The target is a Sushi domain-containing protein from Rodentia, possibly a single domain of it: MISIYFFTFVLFFQERLCDHPKISHGILYDEEEYKAFSPVISGKVFYYSCEYNFVSPSNSIWTRITCTDAGWSPTPKCLSE

The starting antibody Fv, numbered sequentially along each chain, is: VH: QVQLVQSGAEVKKPGSSVKVSCKASGGNFKEDMISWVRQAPGQGLEWMGWIAIIIDKTNYAQKFQGRVIITADESSNTAYMELNSLKSEDTAVYYCAKYEILIDRSRGGTAAPVLAIWGQGTMVTVSS VL: DIVLTQTPLSLPVSLGDQASISCRSSQSVDPSDGKSALHWYLQKPGQSPKLLIYKVSIRASGVPDRFSGSGSGTDFTLKISRVEAEDLGVYFCSQTDLRFINTFGAGTKLELK

Predicted starting complex, target first:
């Protein structure tokens, strides 16, 4: 009984993971930190910017992304202008 | 629309410190990225460093590493540049400048972040 | 680190002259690769720098079309087709990279003969 509940509890609270963010024409702040957190734990926050000639959906220089159960939120992307 | 207004001129002795303020208005300060640039009398422009406020991170030019501290206060929409251990060579006008993403939609693919908005400058005189 | 070399350092003109200012970079600045861009600023006497041209050739808002920028690789040029009194001052080329580090040329003073 205890081992079944413990096993279920561990599965229920298992941290959700995101793949290392891959952003076409994007630049992650502190890229070395990303290498240390692969795979990325749910709740982790990173920031990205876009290469010249591309913009984020928010038109911000730096955009905050958070690892969630559904992946990175907001979805990181750099849009051609 | 965004404006940067800096603190007034300062006269300092060698070995002391100065802290220049740069108040932003007309935008979203939290999303701002601000550089400090100085200009000695009769000289060119010298980049000192930037702060990315949303990240709460700074990057300093190697020349100023260890002497410059750039900070921001979101509650007052104000960035600060502190320069320590002042020397006569630090006599200059100090500017804050804001990065903007400039887009020319008539030409396509022209987005670039650039120091587009500048404060009025703060004269700091270091005299013995 | 990149070095920007401007020539001439002083450019005496008469009003109505054409003017040409050169900026040479120690490393290639190719705006099409998305990694850096070259810009031009004008600093009028007693004023802060004002953005004139960004990404080599694009005029900032409110900049007259008598100003044009050109160049590629390591060689860049700012031209003024007909100098007016309001154009006098110091012109700086500048390069910004993907780390938002800015490098400035030493400046070219456009002044009356």
């Amino acid at each position: 009984m205890i081992s079944i509940y413990f096993f279920t509890f561990v599965l229920f609270f298992q941290e959700r993971l995101c793949d290392h963010p891959k952003i076409s024409h994007g630049i992650l702040y502190d890229e070395e930190e990303y290498k240390a957190f692969s795979p990325v734990i749910s709740g982790k926050v990173f920031y990205y910017s876009c290469e010249y000639n591309f913009v984020s959906p928010s038109n911000s220089i730096w955009t905050r992304i958070t690892c969630t159960d559904a992946g990175w939120s907001p979805t990181p992307k750099c849009l051609s202008e | 629309q965004v404006q940067l207004v800096q603190s007034g001129a300062e006269v300092k002795k060698p070995g002391s410190s100065v802290k220049v303020s740069c108040k932003a208005s007309g935008g979203n300060f939290k999303e701002d990225m601000i550089s400090w640039v100085r200009q000695a009398p009769g000289q060119g422009l010298e980049w000192m460093g930037w702060i990315a406020i949303i990240i709460d991170k700074t990057n300093y030019a190697q020349k100023f590493q260890g002497r410059v501290i750039i900070t921001a206060d979101e509650s007052s929409n104000t960035a600060y540049m502190e320069l320590n251990s002042l020397k006569s060579e630090d006599t200059a006008v100090y500017y804050c400048a804001k990065y903007e993403i400039l887009i020319d939609r008539s030409r396509g693919g022209t987005a670039a972040p650039v120091l587009a908005i500048w404060g009025q400058g703060t004269m700091v005189t270091v005299s013995s | 680190d990149i070095v920007l070399t401007q020539t001439p350092l002083s450019l005496p003109v008469s009003l109505g002259d054409q003017a040409s200012i050169s900026c040479r970079s120690s490393q290639s600045v190719d705006p099409s690769d998305g990694k850096s861009a070259l810009h031009w600023y004008l600093q009028k006497p007693g004023q802060s720098p004002k953005l004139l041209i960004y990404k080599v050739s694009i005029r900032a808002s409110g900049v007259p079309d008598r100003f044009s920028g050109s160049g590629s690789g390591t060689d860049f040029t700012l031209k003024i087709s007909r100098v007016e009194a309001e154009d006098l001052g110091v012109y700086f080329c500048s390069q910004t990279d993907l780390r938002f580090i800015n490098t400035f040329g030493a400046g070219t003073k456009l002044e009356l003969k």

All structures and binding effects described here are computed rather than measured.

The first variant changes heavy-chain isoleucine 55 to phenylalanine and light-chain valine 56 to isoleucine, and the pair is predicted to be tolerated. In CDR-H2, the new ring lies against target Tyr29, Tyr47 and Trp62 just as isoleucine does, so this aromatic patch seems to accept either hydrophobic shape. Light-chain position 56, in CDR-L2, makes no lasting contact either way. With nothing gained, the starting design remains the parent, the best design so far and the base for the next variant.

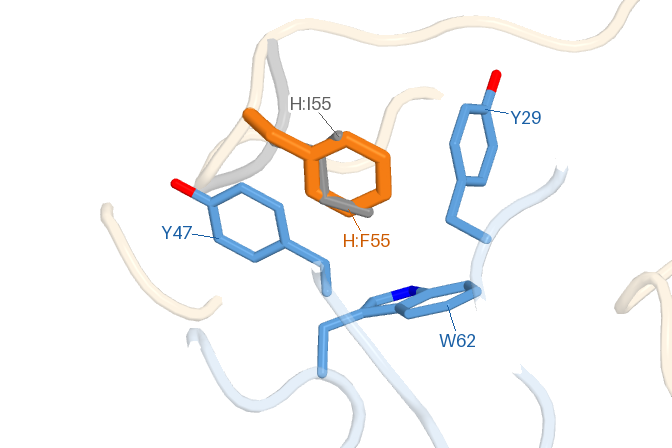
Heavy-chain isoleucine 55 to phenylalanine, with the old side chain gray, the new one orange, and target Tyr29, Tyr47 and Trp62 blue. Each close-up shows one of several predicted models, with close polar atoms joined by dashes; some don't hold up in repeat predictions, and the text doesn't count them.

Changing heavy-chain isoleucine 54 to methionine leaves predicted binding about the same. Isoleucine at this CDR-H2 position rests on target Tyr47, and the longer, more flexible methionine also reaches Trp62. The extra reach brings no evident benefit, and the parent stays.

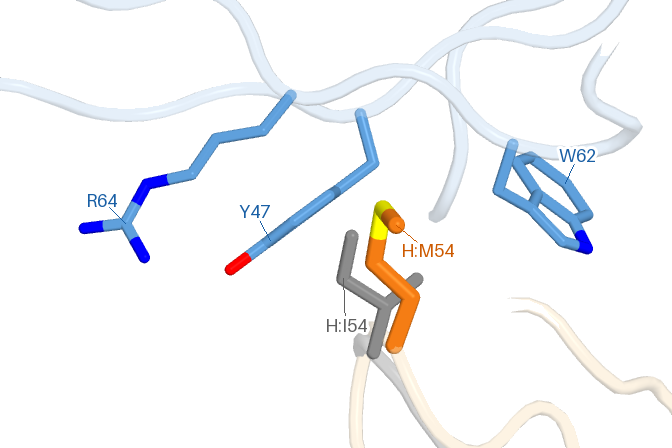
Heavy-chain isoleucine 54 to methionine, beside target Tyr47, Trp62 and Arg64.

Heavy-chain methionine 33 to alanine, together with light-chain aspartate 97 to arginine, is predicted to be severely damaging. In the parent, Met33 of CDR-H1 sits against target Ile61, while Asp97 of CDR-L3 grazes target Tyr52. The variant cannot be placed reliably on the target. Either the lost hydrophobic bulk or the larger, oppositely charged arginine could be responsible.

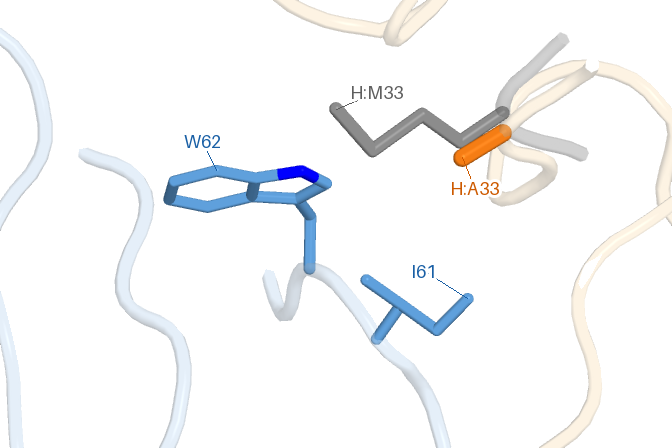
Heavy-chain methionine 33 to alanine, with target Ile61 and Trp62.

Substituting heavy-chain proline 113 to methionine is predicted to be tolerated. Both residues lean on target Tyr52 from CDR-H3, and methionine adds a backbone hydrogen bond to it. Freeing the backbone from proline's ring may offset that gain by loosening the loop. The parent keeps proline.

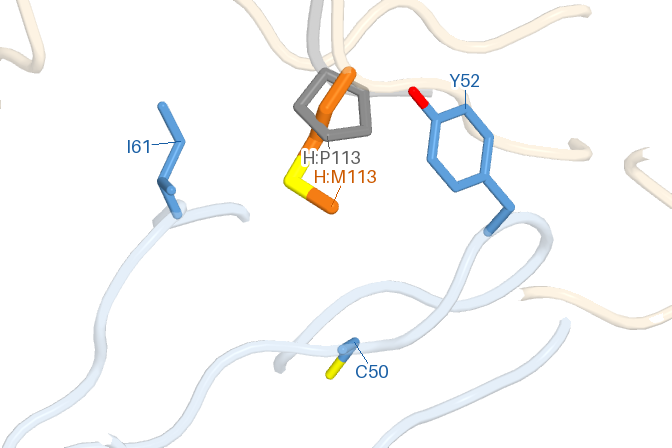
Heavy-chain proline 113 to methionine, near target Cys50, Tyr52 and Ile61.

With heavy-chain tyrosine 99 changed to glycine, the antibody is predicted to bind far worse. Tyr99, in CDR-H3, only brushes target Ile61, yet without it no dependable complex emerges. So light a contact does not explain so large a loss. The ring may support the loop's shape, whereas glycine would leave a gap and a more mobile backbone.

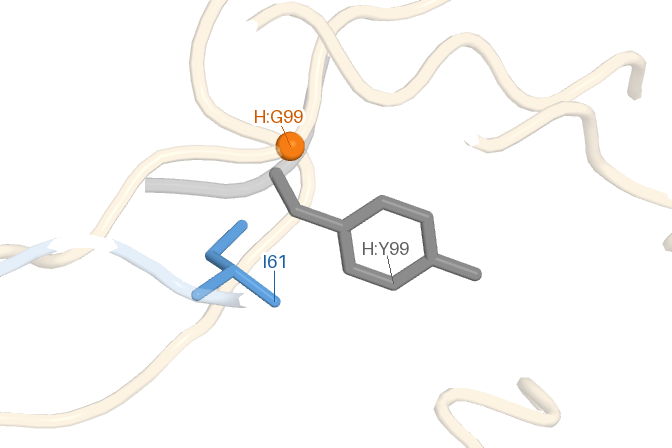
Heavy-chain tyrosine 99 to glycine, next to target Ile61.

A variant combining heavy-chain arginine 105 to tyrosine with light-chain alanine 37 to valine is predicted to bind worse. Position 105, in CDR-H3, has no persistent target contact before or after. In CDR-L1, valine meets target Tyr52 as alanine does, but nearby light-chain Gly34 loses its backbone-to-backbone hydrogen bond with that tyrosine. The branched valine may nudge the loop out of position, though the heavy-chain substitution cannot be ruled out.

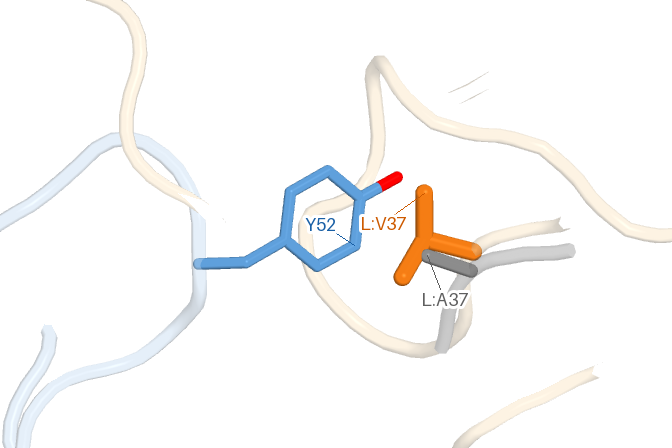
Light-chain alanine 37 to valine, with target Tyr52.

Heavy-chain tyrosine 99 to isoleucine and light-chain leucine 98 to valine are together predicted to be highly damaging. The parent's Leu98, in CDR-L3, nestles against target Ile27, Glu51 and Tyr52, and its Tyr99 skims target Ile61. The variant has no trustworthy bound structure. Both replacements are smaller and branch close to the backbone, so either might leave space unfilled.

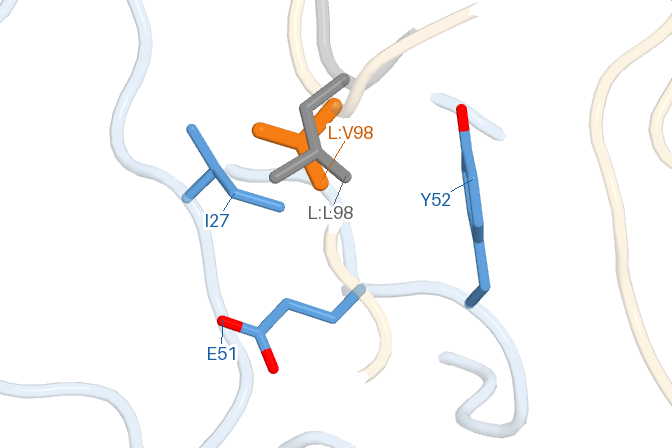
Light-chain leucine 98 to valine, among target Ile27, Glu51 and Tyr52.

Pairing heavy-chain tryptophan 50 to leucine with heavy-chain lysine 57 to tyrosine is predicted to be damaging. Both lie in CDR-H2 near target Tyr29. Tyrosine preserves lysine's packing there, while leucine loses tryptophan's faint touch. Elsewhere, heavy-chain Met33 gains contact with target Trp62, and heavy-chain Ala111 stops packing against target Asn53. Removing the large indole may let neighbouring loops shift, but neither substitution is tested alone.

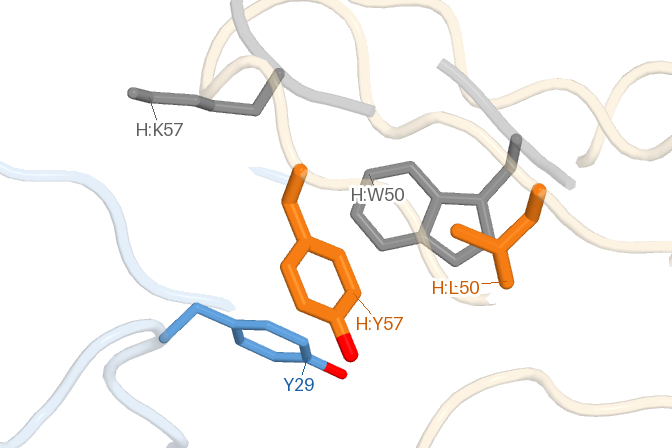
Heavy-chain lysine 57 to tyrosine and tryptophan 50 to leucine, around target Tyr29.

Light-chain serine 36 to arginine is predicted to be tolerated. Either side chain makes only glancing contact with target Tyr52, suggesting that this CDR-L1 position has room for a long, charged residue but offers it no useful partner. The parent is unchanged.

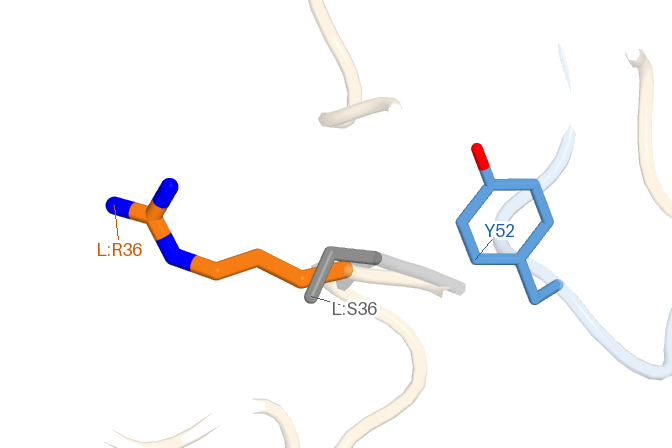
Light-chain serine 36 to arginine, beside target Tyr52.

When heavy-chain alanine 52 is changed to glutamate, the variant is predicted to bind much worse. Ala52 of CDR-H2 just reaches target Trp62, and the glutamate variant yields no reliable binding arrangement. A plausible reading is that space beside the indole is tight, and that burying a carboxylate there adds a further cost.

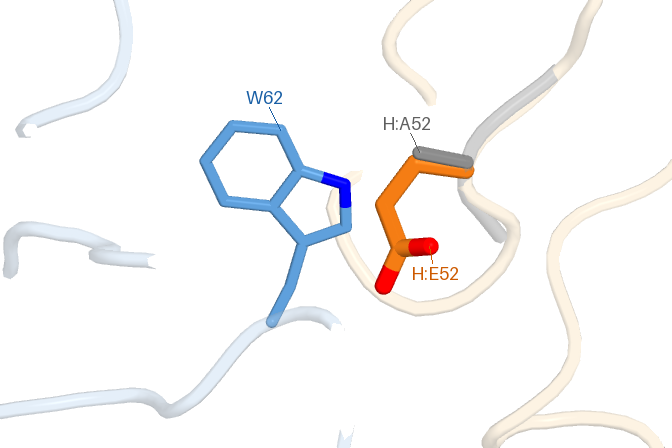
Heavy-chain alanine 52 to glutamate, overlaid on the parent's pose near target Trp62.

Heavy-chain methionine 33 to leucine, together with heavy-chain tyrosine 99 to tryptophan, is predicted to be advantageous. Leucine maintains methionine's contact with target Ile61, and tryptophan presses against that residue where tyrosine only grazes it. Light-chain Thr96 also trades its backbone hydrogen bond to target Tyr52 for one through its side chain. A snugger hydrophobic enclosure of target Ile61 is a likely explanation, although the credit belongs to the pair. This variant becomes the parent.

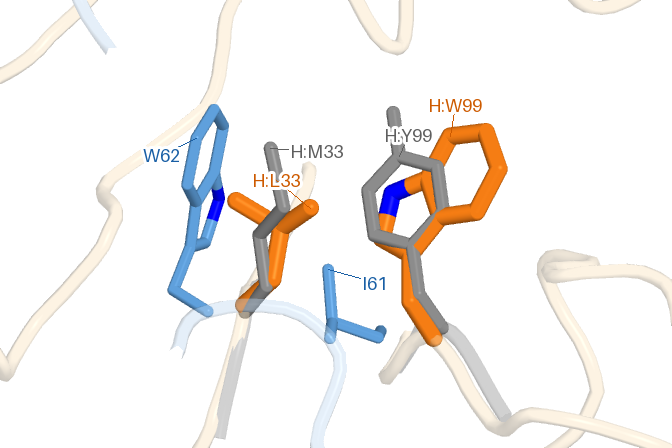
Heavy-chain methionine 33 to leucine and tyrosine 99 to tryptophan, with target Ile61 and Trp62.

On this parent, light-chain glycine 34 to tryptophan gives a variant predicted to bind better. Glycine offers only its backbone hydrogen bond with target Tyr52. Tryptophan retains that bond and spreads from CDR-L1 across target His25, Glu51, Tyr52, Asn53 and Phe54. Heavy-chain Ile101 loses contact with target Ser60, and light-chain Pro31 loses its backbone hydrogen bond to target Asn53, but the newly covered surface apparently outweighs both. The substitution is carried forward in the new parent.

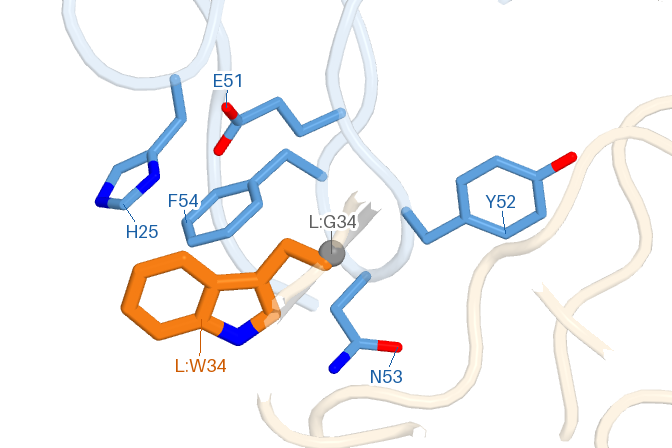
Light-chain glycine 34 to tryptophan, with target His25, Glu51, Tyr52, Asn53 and Phe54.

Combining heavy-chain alanine 52 to methionine with light-chain phenylalanine 100 to serine is predicted to be severely damaging. In the parent, Phe100 of CDR-L3 covers target Ile61 and Trp62, and heavy-chain Ala52 lightly touches the same tryptophan. No credible complex is found for the variant. Methionine may crowd the site, small polar serine may leave the hydrophobic patch uncovered, or both.

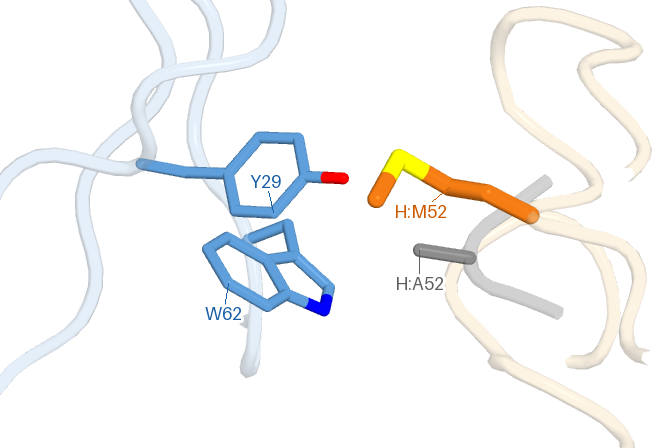
Heavy-chain alanine 52 to methionine, near target Tyr29 and Trp62.

The variant with heavy-chain glycine 109 to phenylalanine and light-chain phenylalanine 100 to histidine is predicted to bind worse. In CDR-H3, position 109 exchanges a backbone hydrogen bond to target Asn53 for packing against Val55, Ser80 and Glu81. Histidine still meets target Ile61 and Trp62 and adds a hydrogen bond to the latter. Elsewhere in the heavy chain, Ala111 gains a backbone hydrogen bond to target Asn53 and Pro113 reaches target Ile61, while Ile54 leaves target Tyr47. These contacts do not settle the cause. The loop may need glycine's flexibility, or histidine may be too polar for its surroundings.

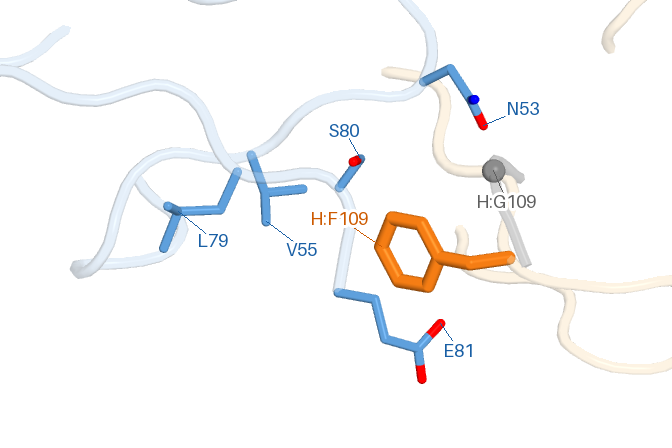
Heavy-chain glycine 109 to phenylalanine, with target Asn53, Val55, Leu79, Ser80 and Glu81.

Light-chain tryptophan 34 to arginine and light-chain lysine 55 to glutamine are jointly predicted to be tolerated. Arginine keeps the backbone bond with target Tyr52 and lies along Glu51, Tyr52 and Phe54, giving up His25 and Asn53. It forms a salt bridge with target Glu51 as light-chain Lys35 loses its own, so the charge pairing seems merely to change hands. Glutamine, in CDR-L2, hydrogen-bonds to target Asn53 as lysine does. Heavy-chain Ile103 gains contact with target Glu81, and heavy-chain Ala111 adds a backbone hydrogen bond to target Asn53. Gains and losses appear to balance, and the parent stands.

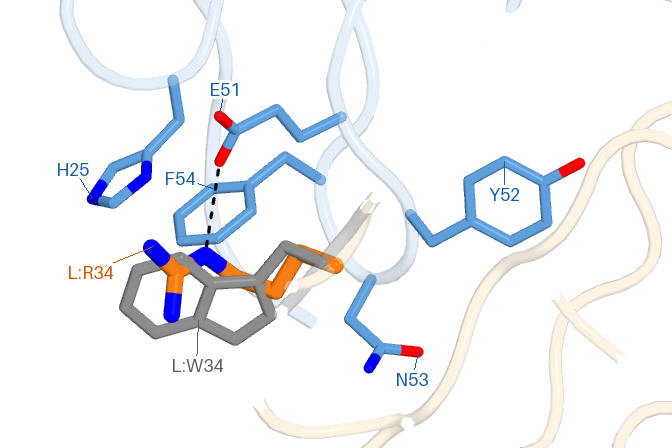
Light-chain tryptophan 34 to arginine, with target His25, Glu51, Tyr52, Asn53 and Phe54.

The best design overall carries heavy-chain methionine 33 to leucine, heavy-chain tyrosine 99 to tryptophan and light-chain glycine 34 to tryptophan. It is predicted to bind far better than the starting antibody, with moderate confidence in the modelled interface. Its sequence is: VH: QVQLVQSGAEVKKPGSSVKVSCKASGGNFKEDLISWVRQAPGQGLEWMGWIAIIIDKTNYAQKFQGRVIITADESSNTAYMELNSLKSEDTAVYYCAKWEILIDRSRGGTAAPVLAIWGQGTMVTVSS VL: DIVLTQTPLSLPVSLGDQASISCRSSQSVDPSDWKSALHWYLQKPGQSPKLLIYKVSIRASGVPDRFSGSGSGTDFTLKISRVEAEDLGVYFCSQTDLRFINTFGAGTKLELK

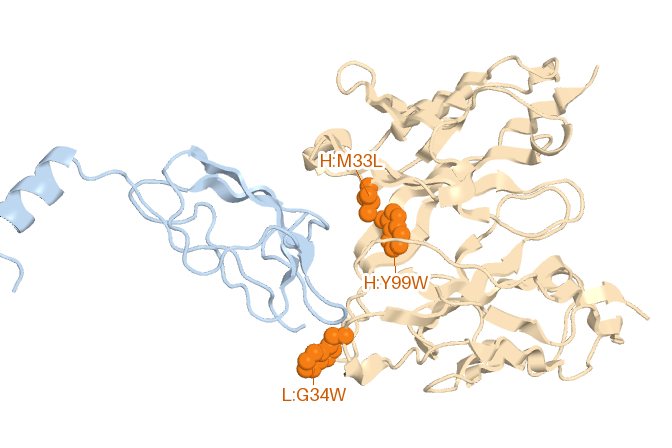
The whole final complex, with the target pale blue, the antibody pale orange, and side chains that differ from the start as orange spheres.

Against this target, the predictions favor hydrophobic cover for target Ile61 and Trp62. Heavy-chain Leu33 and Trp99, favored as a pair, join heavy-chain Ile101 and light-chain Phe100 around Ile61. Heavy-chain positions 54 and 55 meet the adjoining aromatic patch of target Tyr29, Tyr47 and Trp62, and each accepts more than one hydrophobic side chain.

Along the target loop from Glu51 to Phe54, the predictions favor a large side chain at light-chain position 34: tryptophan, or arginine when accompanied by light-chain Gln55. Light-chain Leu98 and Ala37 pack around target Tyr52, a positive side chain pairs with target Glu51, and a polar residue at light-chain position 55 bonds to target Asn53. The backbone hydrogen bonds from CDR-L1 and CDR-H3 to this loop also look worth preserving.

The clearest things to avoid are glycine at heavy-chain position 99 and glutamate at heavy-chain position 52. With less certainty, paired substitutions argue against shrinking heavy-chain positions 33 and 50 or light-chain position 98, enlarging heavy-chain Ala52 and Gly109 or light-chain Ala37, and making light-chain position 100 polar. An added contact alone is no promise of better predicted binding.